A protein surface crowded with charges poses a chemical problem: each polar group that a binder covers loses its water and needs a new partner. This site, on an archaeal Toprim domain-containing protein, mixed acidic and basic side chains with a few nonpolar ones across helices, loops and strands. All structures and binding effects here were computed, and however reasonable they seem, none was measured.

Target sequence: MAKRLKFRSRLFEDLSNIVDKLSAESLNGVPIIVEGKRDEEGLRRAGVKGEIIQVKSIRGLRRLFEKRDVKRVILLPDLDSEGERLTKILIQSLEGVVGEIDLSYRKRLMEFKRYGLIEMESLDKLLNRLRPVRR

Starting antibody Fv: VH: QVQLVQSGAEVKKPGASVKVSCKASGYTFTSYWMHWVRQAPGQGLEWMGYIKPAVGKANYHQNFKDRVTMTRDTSISTAYMELSRLRSDDTAVYYCARYFLVRDSDNISIPWGQGTTVTVSS VL: DIVMSQSPSSLSASVGDRVTITCKSSQSLSYGKNGVSNLAWYQQKPGKSPKLLIYWASSRASGVPDRFSGSGSGTDFTLTISSLQPEDFATYYCQQHLKDYTFGQGTKLEIK

Predicted complex (target, then binder):
Amino acid sequence: MAKRLKFRSRLFEDLSNIVDKLSAESLNGVPIIVEGKRDEEGLRRAGVKGEIIQVKSIRGLRRLFEKRDVKRVILLPDLDSEGERLTKILIQSLEGVVGEIDLSYRKRLMEFKRYGLIEMESLDKLLNRLRPVRR
Amino acid sequence: QVQLVQSGAEVKKPGASVKVSCKASGYTFTSYWMHWVRQAPGQGLEWMGYIKPAVGKANYHQNFKDRVTMTRDTSISTAYMELSRLRSDDTAVYYCARYFLVRDSDNISIPWGQGTTVTVSS
Amino acid sequence: DIVMSQSPSSLSASVGDRVTITCKSSQSLSYGKNGVSNLAWYQQKPGKSPKLLIYWASSRASGVPDRFSGSGSGTDFTLTISSLQPEDFATYYCQQHLKDYTFGQGTKLEIK
């Protein structure tokens, strides 16, 4: 009982810290790249306050960064095999127009797949489910 | 094999310009930023700026903004750094470096050119 | 403008020693508390080009031996060589890669 409550509290803390870091990065000129509108909305409900960019098209995203002086981007496609494929495509497309690509947040979120996190649109639901409450 | 081969040593007079080249091979030239860093004799490393070869845009450190131009020719995979209105304290070794970092990757390195010595003397 | 300060300016040590080099930035190299620090370490041997050792404060670059480790956060960072080898005679530079790419003044490591 106490070990399970402490374990869930640590999971909530870890996930909350990831969200806080994503929010801080994206508020400071490090945009977060997600697959679609629902993913952006999920991140917003989870507390991410900075810039989130949806992949409307690969070419459009590249053109955006050709015009902007963006040093680093965070890639957050969904945590499934299609998201992995998109991650590889995004790395190839954004090479040469950004200086740094951050995959670490996606990798850390992969640790939460066993708790049902696949799509970024569901991040807030997992966070709420893990939230320590009386009971 | 990734290689960055720079142009040879140069001796210049104050007030002249120098254009250093950096020819890339062994990778896709347009997929990486190219940085320029210099080092005066006995001194530390000084970052000058970078160019994005894919689009030809450059960003310069404020200290060089008025005197430096960074360009590239994608047809020969070559980056250039031109420094004008040379002074004796511009005497240094000038390096190009291929920059691209992917966080959470085990196979990251930054290749550097061999350096180009520029001597500015009366 | 982020100013990078290294200490010491130089040091001498023997093979097998544990060596610590420090780097201090004029402002935080991370966004937010506990964020990842945008700090790199380079090694430069006499007459050679610099070589990346560490990026994001603690990540080892390709081919860098395990005796090199980076630590620190915020404004205070260290490079540690756990057991100094003869080939580690070099000058070491920290570099911030948060805003621009400015270097510290360097630390020259001499081996007795």

Numbering is sequential along each chain. Binder residues carry the label VH or VL, and unlabelled residues belong to the target. Each variant was built on, and compared with, the best design so far, called the working design.

## Variant 1: VH T30H/R103N

VH T30 only grazed the target, whereas VH R103 paired with the I101 and L103 backbone, formed a salt bridge with D102 and hydrogen-bonded to S104. The variant ranked lower. Histidine remained peripheral, and asparagine reached L103 and K107 but lost the pairing and salt bridge. That loss was the likelier cause, though neither mutation was tested alone.

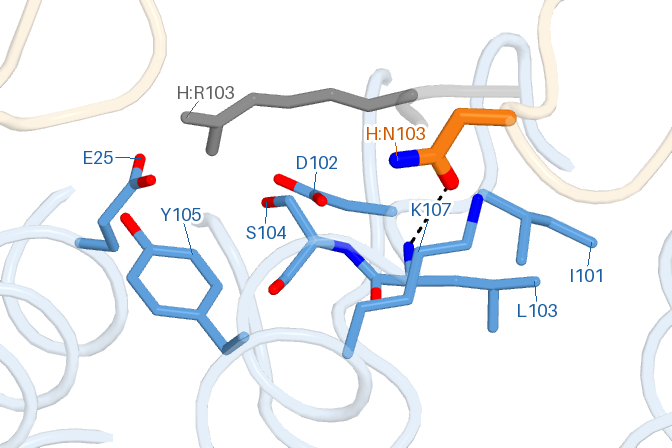
VH R103N near I101, D102, L103 and S104, with the old side chain gray, the new one orange and target residues blue. Throughout, dashed lines are the polar contacts of just the one model drawn; the text counts only contacts that most of the models share.

## Variant 2: VL H97D

VL H97 hydrogen-bonded to E100 and, through its backbone, to K71. Aspartate here was predicted to destabilize the complex. The backbone bond survived, but E100 now faced another carboxylate, so repulsion had probably replaced a useful hydrogen bond.

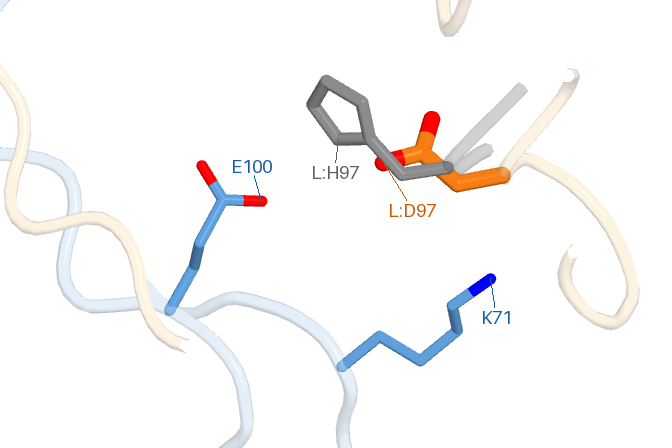
VL H97D beside target K71 and E100.

## Variant 3: VH Y99F

VH Y99 lay against E100 and hydrogen-bonded to it, and this mutation removed only its hydroxyl. The variant ranked far lower. Phenylalanine held no stable target contact, which suggested that the hydroxyl both satisfied the carboxylate and positioned the ring.

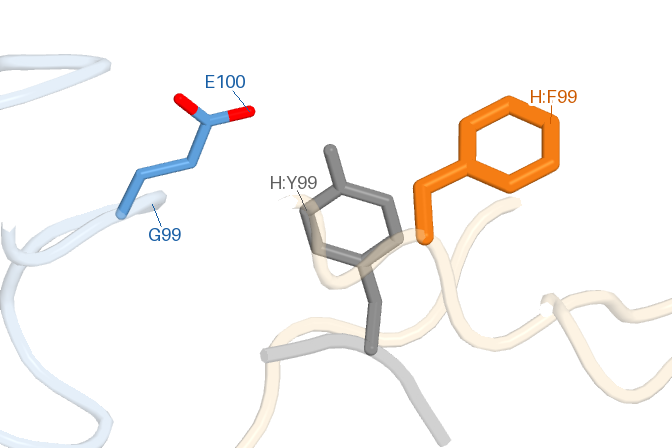
VH Y99F beside target G99 and E100.

## Variant 4: VH F100L/D104G

VH F100 rested against E95, G99 and I101, while VH D104 touched S104 and formed a salt bridge with K107. The pair was expected to help and became the working design. Leucine retained E95 and G99, and glycine gave up the salt bridge. Smaller residues may have let this loop, CDR-H3, settle more easily, but the contacts alone did not explain the gain.

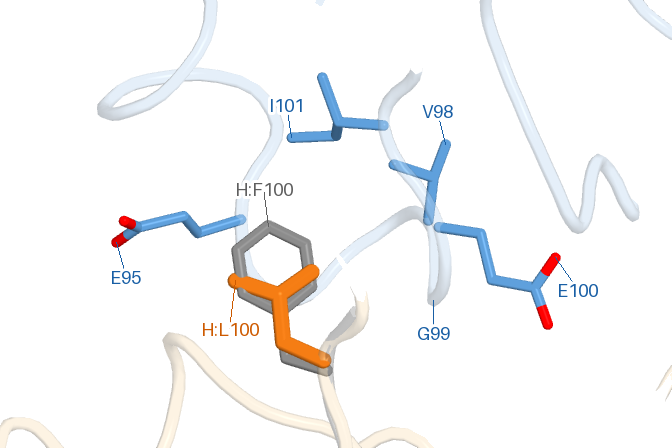
VH F100L with target E95, G99 and I101.

## Variant 5: VL V36P

VL V36, in CDR-L1, made only glancing contact with E25, R72 and Y105. Proline was predicted to stabilize the complex and was carried forward. Its ring sat against E25, and its restricted backbone may have held the loop in a suitable shape.

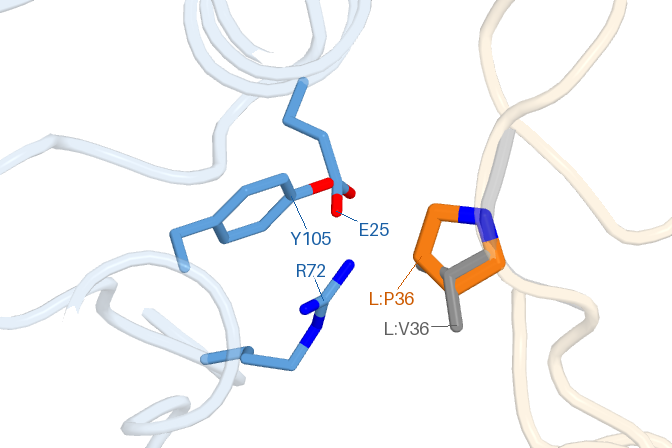
VL V36P among target E25, R72 and Y105.

## Variant 6: VH K52R/VL H97T

VH K52 now formed a salt bridge with D69, and VL H97 still bonded to K71 and E100. This combination ranked far lower. Arginine traded the salt bridge for bonds to the backbone of F65, E66 and V97, while threonine scarcely reached E100. Losing the histidine bond plausibly mattered, as in variant 2, although arginine may have contributed.

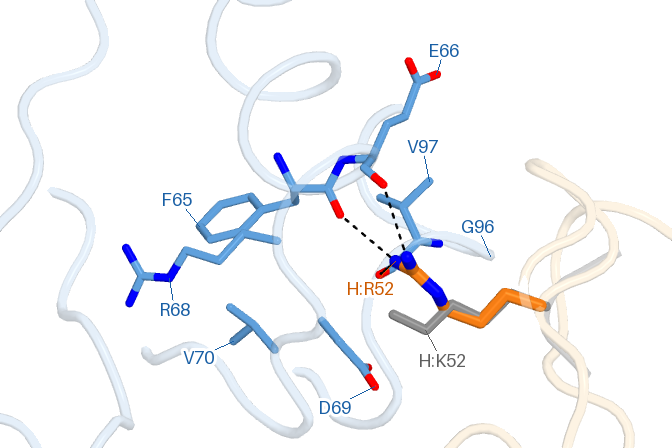
VH K52R with target F65, E66, D69 and V97.

## Variant 7: VH A54S/VL Y31N

VH A54 brushed R62, G96 and V97, and VL Y31 leaned on N28 and V30. Together the mutations were expected to hurt. Serine gained a hydrogen bond to the G96 backbone and asparagine one to E25, but these apparently did not repay the lost aromatic packing.

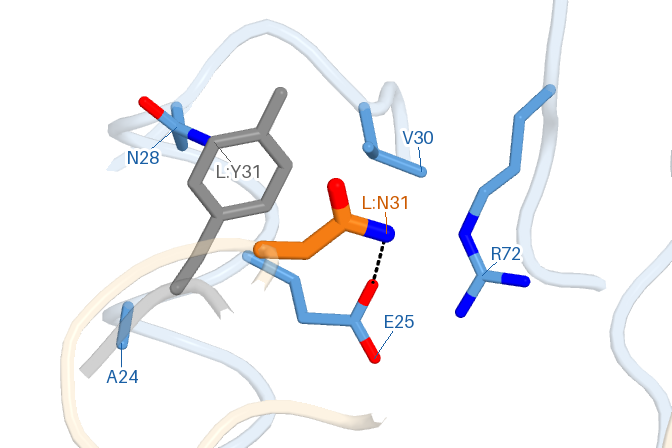
VL Y31N near target E25, N28 and V30.

## Variant 8: VH T30Y

VH T30 sat at the rim, in faint contact with E95 and G96. With tyrosine there, the design ranked lower. The larger ring merely skimmed G96, and the contacts offered no clear reason for the decline.

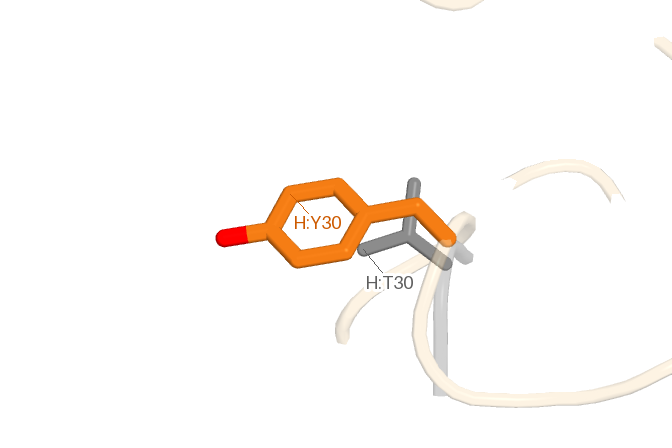
VH T30Y, with no target residue near enough to be drawn.

## Variant 9: VH G104D/VL Y31N

VH G104 bonded to K107 through its backbone, and VL Y31 covered N28 and V30. The pair was predicted to destabilize the complex greatly. Aspartate touched S104 and K107 without recovering its earlier salt bridge, and asparagine again turned to E25. The drop exceeded that of variant 7, hinting that glycine suited VH position 104, though the serine in that variant clouded the comparison.

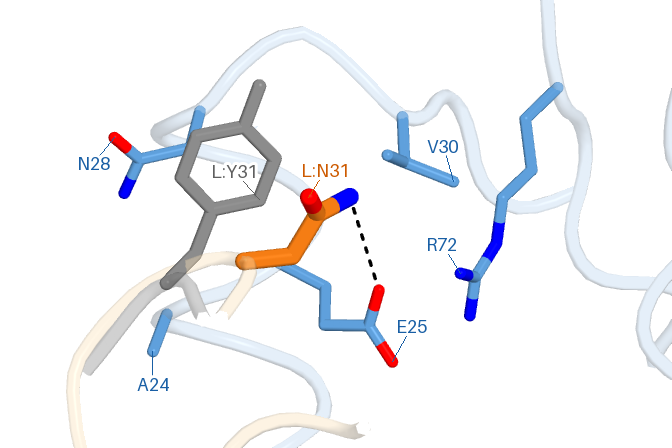
VL Y31N with target A24, E25, N28 and V30.

## Variant 10: VH K52T/VL N38Y

VH K52 paired its charge with D69, while VL N38 hardly reached R72 and E100. The variant ranked higher, and both mutations entered the working design. Threonine surrendered the salt bridge, but tyrosine lay against R72 and hydrogen-bonded to E25. Spanning those residues may have outweighed the loss, although neither mutation was isolated.

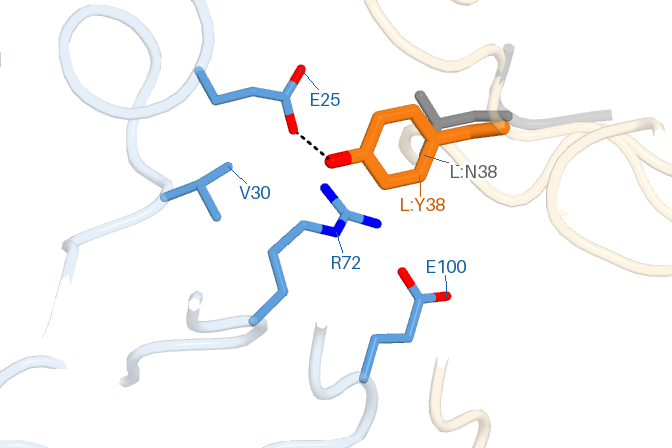
VL N38Y with target E25, R72 and E100.

## Variant 11: VH L101F/VL H97T

VH L101 paired with the G99 and I101 backbone and touched E100, to which VL H97 hydrogen-bonded. These mutations were expected to hurt badly. Phenylalanine lost the G99 backbone bond, and threonine kept a backbone bond to R72 but left E100. Either could have been costly, yet every replacement of this histidine had removed its E100 bond and accompanied a decline.

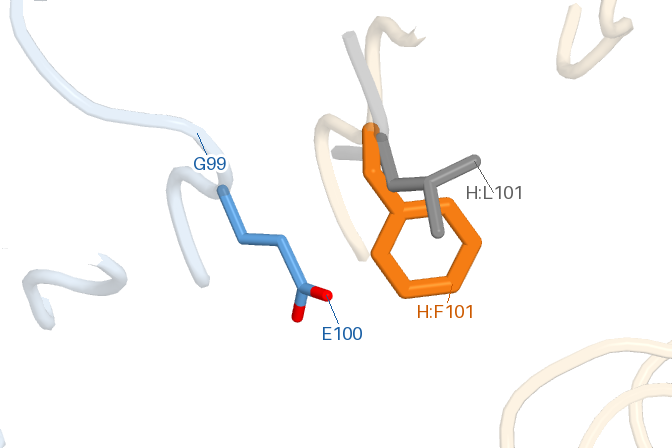
VH L101F beside target G99 and E100.

## Variant 12: VH Y50K/VL W56L

VH Y50 lightly touched K71, and VL W56 lay against E100. The variant ranked far lower. It could not be placed reliably on the target, so its contacts were unknown. A positive charge near K71 or less cover over E100 might have been responsible.

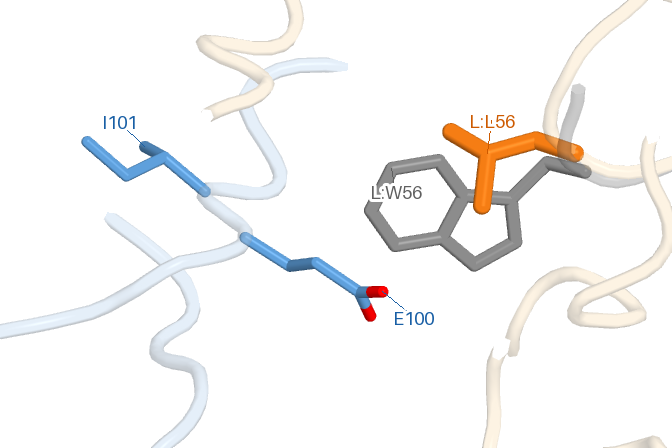
VL W56L near target E100 and I101, with the variant laid onto the earlier design's pose.

## Variant 13: VH R103Y/G104Q

VH R103 paired with the backbone of I101, L103 and S104 and formed the D102 salt bridge, while VH G104 bonded to K107. Modelling predicted that the pair would destabilize the complex. Glutamine made its own bond to K107, but tyrosine lost the salt bridge and kept backbone pairing only with I101. As in variant 1, new contacts seemed unable to replace those of arginine.

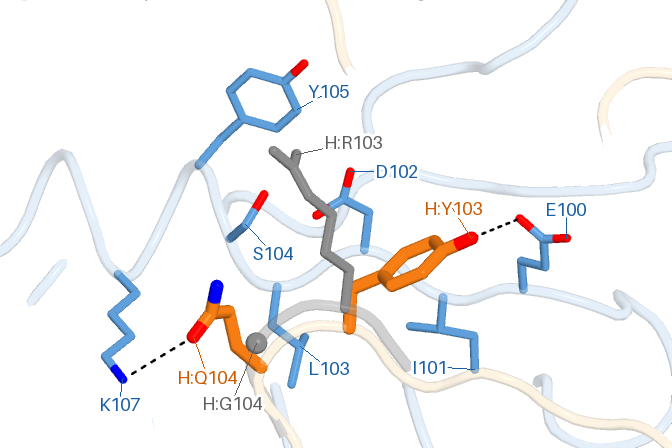
VH R103Y/G104Q with target I101, D102, L103, S104 and K107.

## Variant 14: VH V102I/VL N34Y

VH V102 nestled against I101 and L103, and VL N34 just reached K21. The ranking was essentially unchanged, so neither mutation was kept. Isoleucine preserved the nonpolar contacts, and tyrosine added packing against D20 and K21, perhaps too exposed to matter.

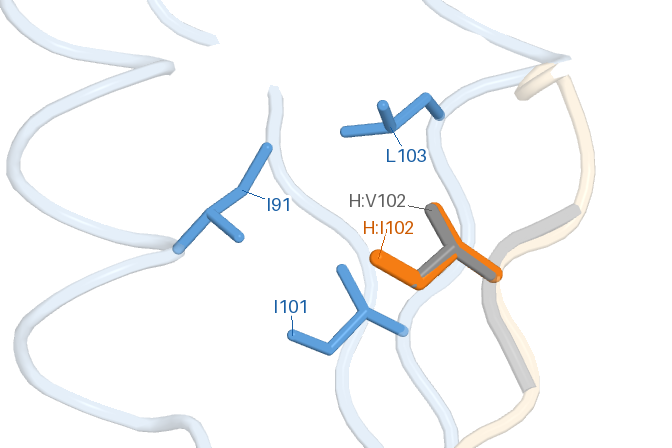
VH V102I with target I91, I101 and L103.

## Variant 15: VL G32A

VL G32 made marginal contact with A24. Alanine was expected neither to help nor to hurt, and glycine stayed. The new residue only grazed K21 and A24, probably burying too little surface to register.

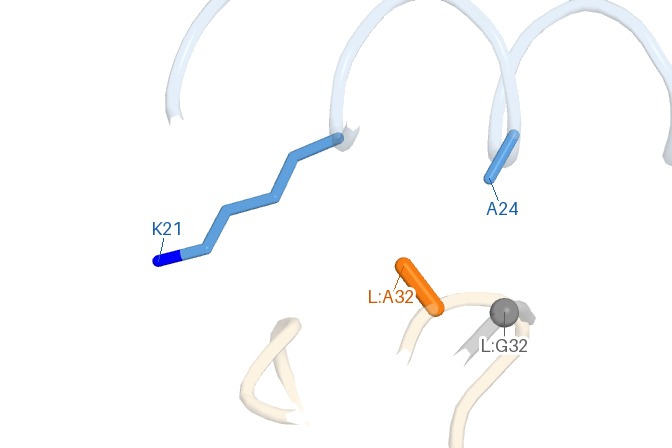
VL G32A beside target K21 and A24.

## Variant 16: VH V102I

VH V102, in contact with I101 and L103, was now mutated alone. This variant ranked about level with the working design and was not adopted. Isoleucine touched the same residues, suggesting that the patch accepted either branched side chain.

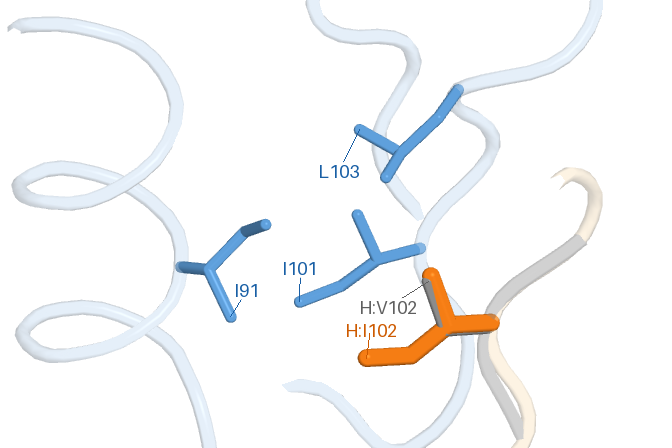
VH V102I near target I91, I101 and L103.

## Variant 17: VL G32F/Y38V

VL G32 skimmed A24, while VL Y38 engaged E25 and R72. The result ranked far lower. Phenylalanine spread over K21, A24 and E25, but valine lost the E25 hydrogen bond and most contact with R72. This fitted a useful role for tyrosine, although replacing glycine with a bulky ring could also have strained the loop.

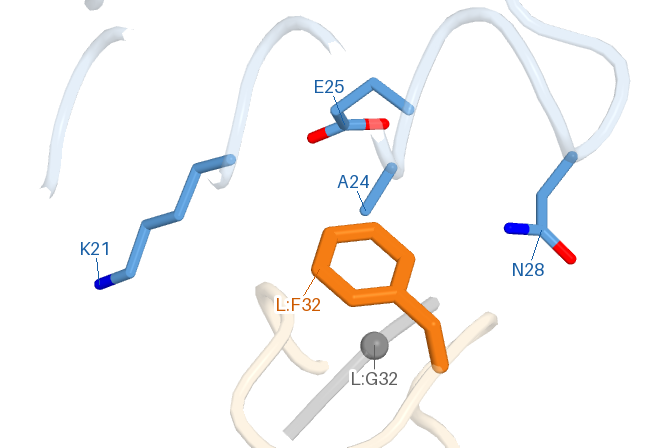
VL G32F with target K21, A24, E25 and N28.

## The resulting design

Variant 10 was the best overall and ranked far higher than the start. It carried VH K52T/F100L/D104G and VL V36P/N38Y.

Final sequence: VH: QVQLVQSGAEVKKPGASVKVSCKASGYTFTSYWMHWVRQAPGQGLEWMGYITPAVGKANYHQNFKDRVTMTRDTSISTAYMELSRLRSDDTAVYYCARYLLVRGSDNISIPWGQGTTVTVSS VL: DIVMSQSPSSLSASVGDRVTITCKSSQSLSYGKNGPSYLAWYQQKPGKSPKLLIYWASSRASGVPDRFSGSGSGTDFTLTISSLQPEDFATYYCQQHLKDYTFGQGTKLEIK

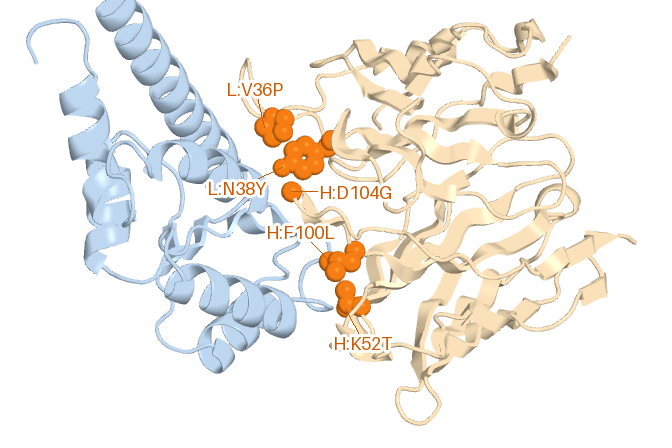
The final complex, with the target pale blue, the binder pale orange and side chains that differ from the start as orange spheres.

The predictions favored a binder whose CDR-H3 paired with the target backbone between G99 and S104, using leucine at VH 101 and arginine at VH 103, where the positive charge also met D102. Around E100 they favored hydrogen-bonding rings, VH Y99 and VL H97, probably supported by VL W56. Valine or isoleucine served at VH 102, and leucine at VH 100 was preferred in combination with glycine at VH 104. Near E25, the preferred CDR-L1 had proline at VL 36 and, on evidence from paired mutations, tyrosines at VL 31 and VL 38.

The predictions argued against removing a hydrogen bond to E100, placing an acid beside it, shortening the backbone pairing or putting a large ring at VH 30. Extra contact near K21 brought no expected benefit.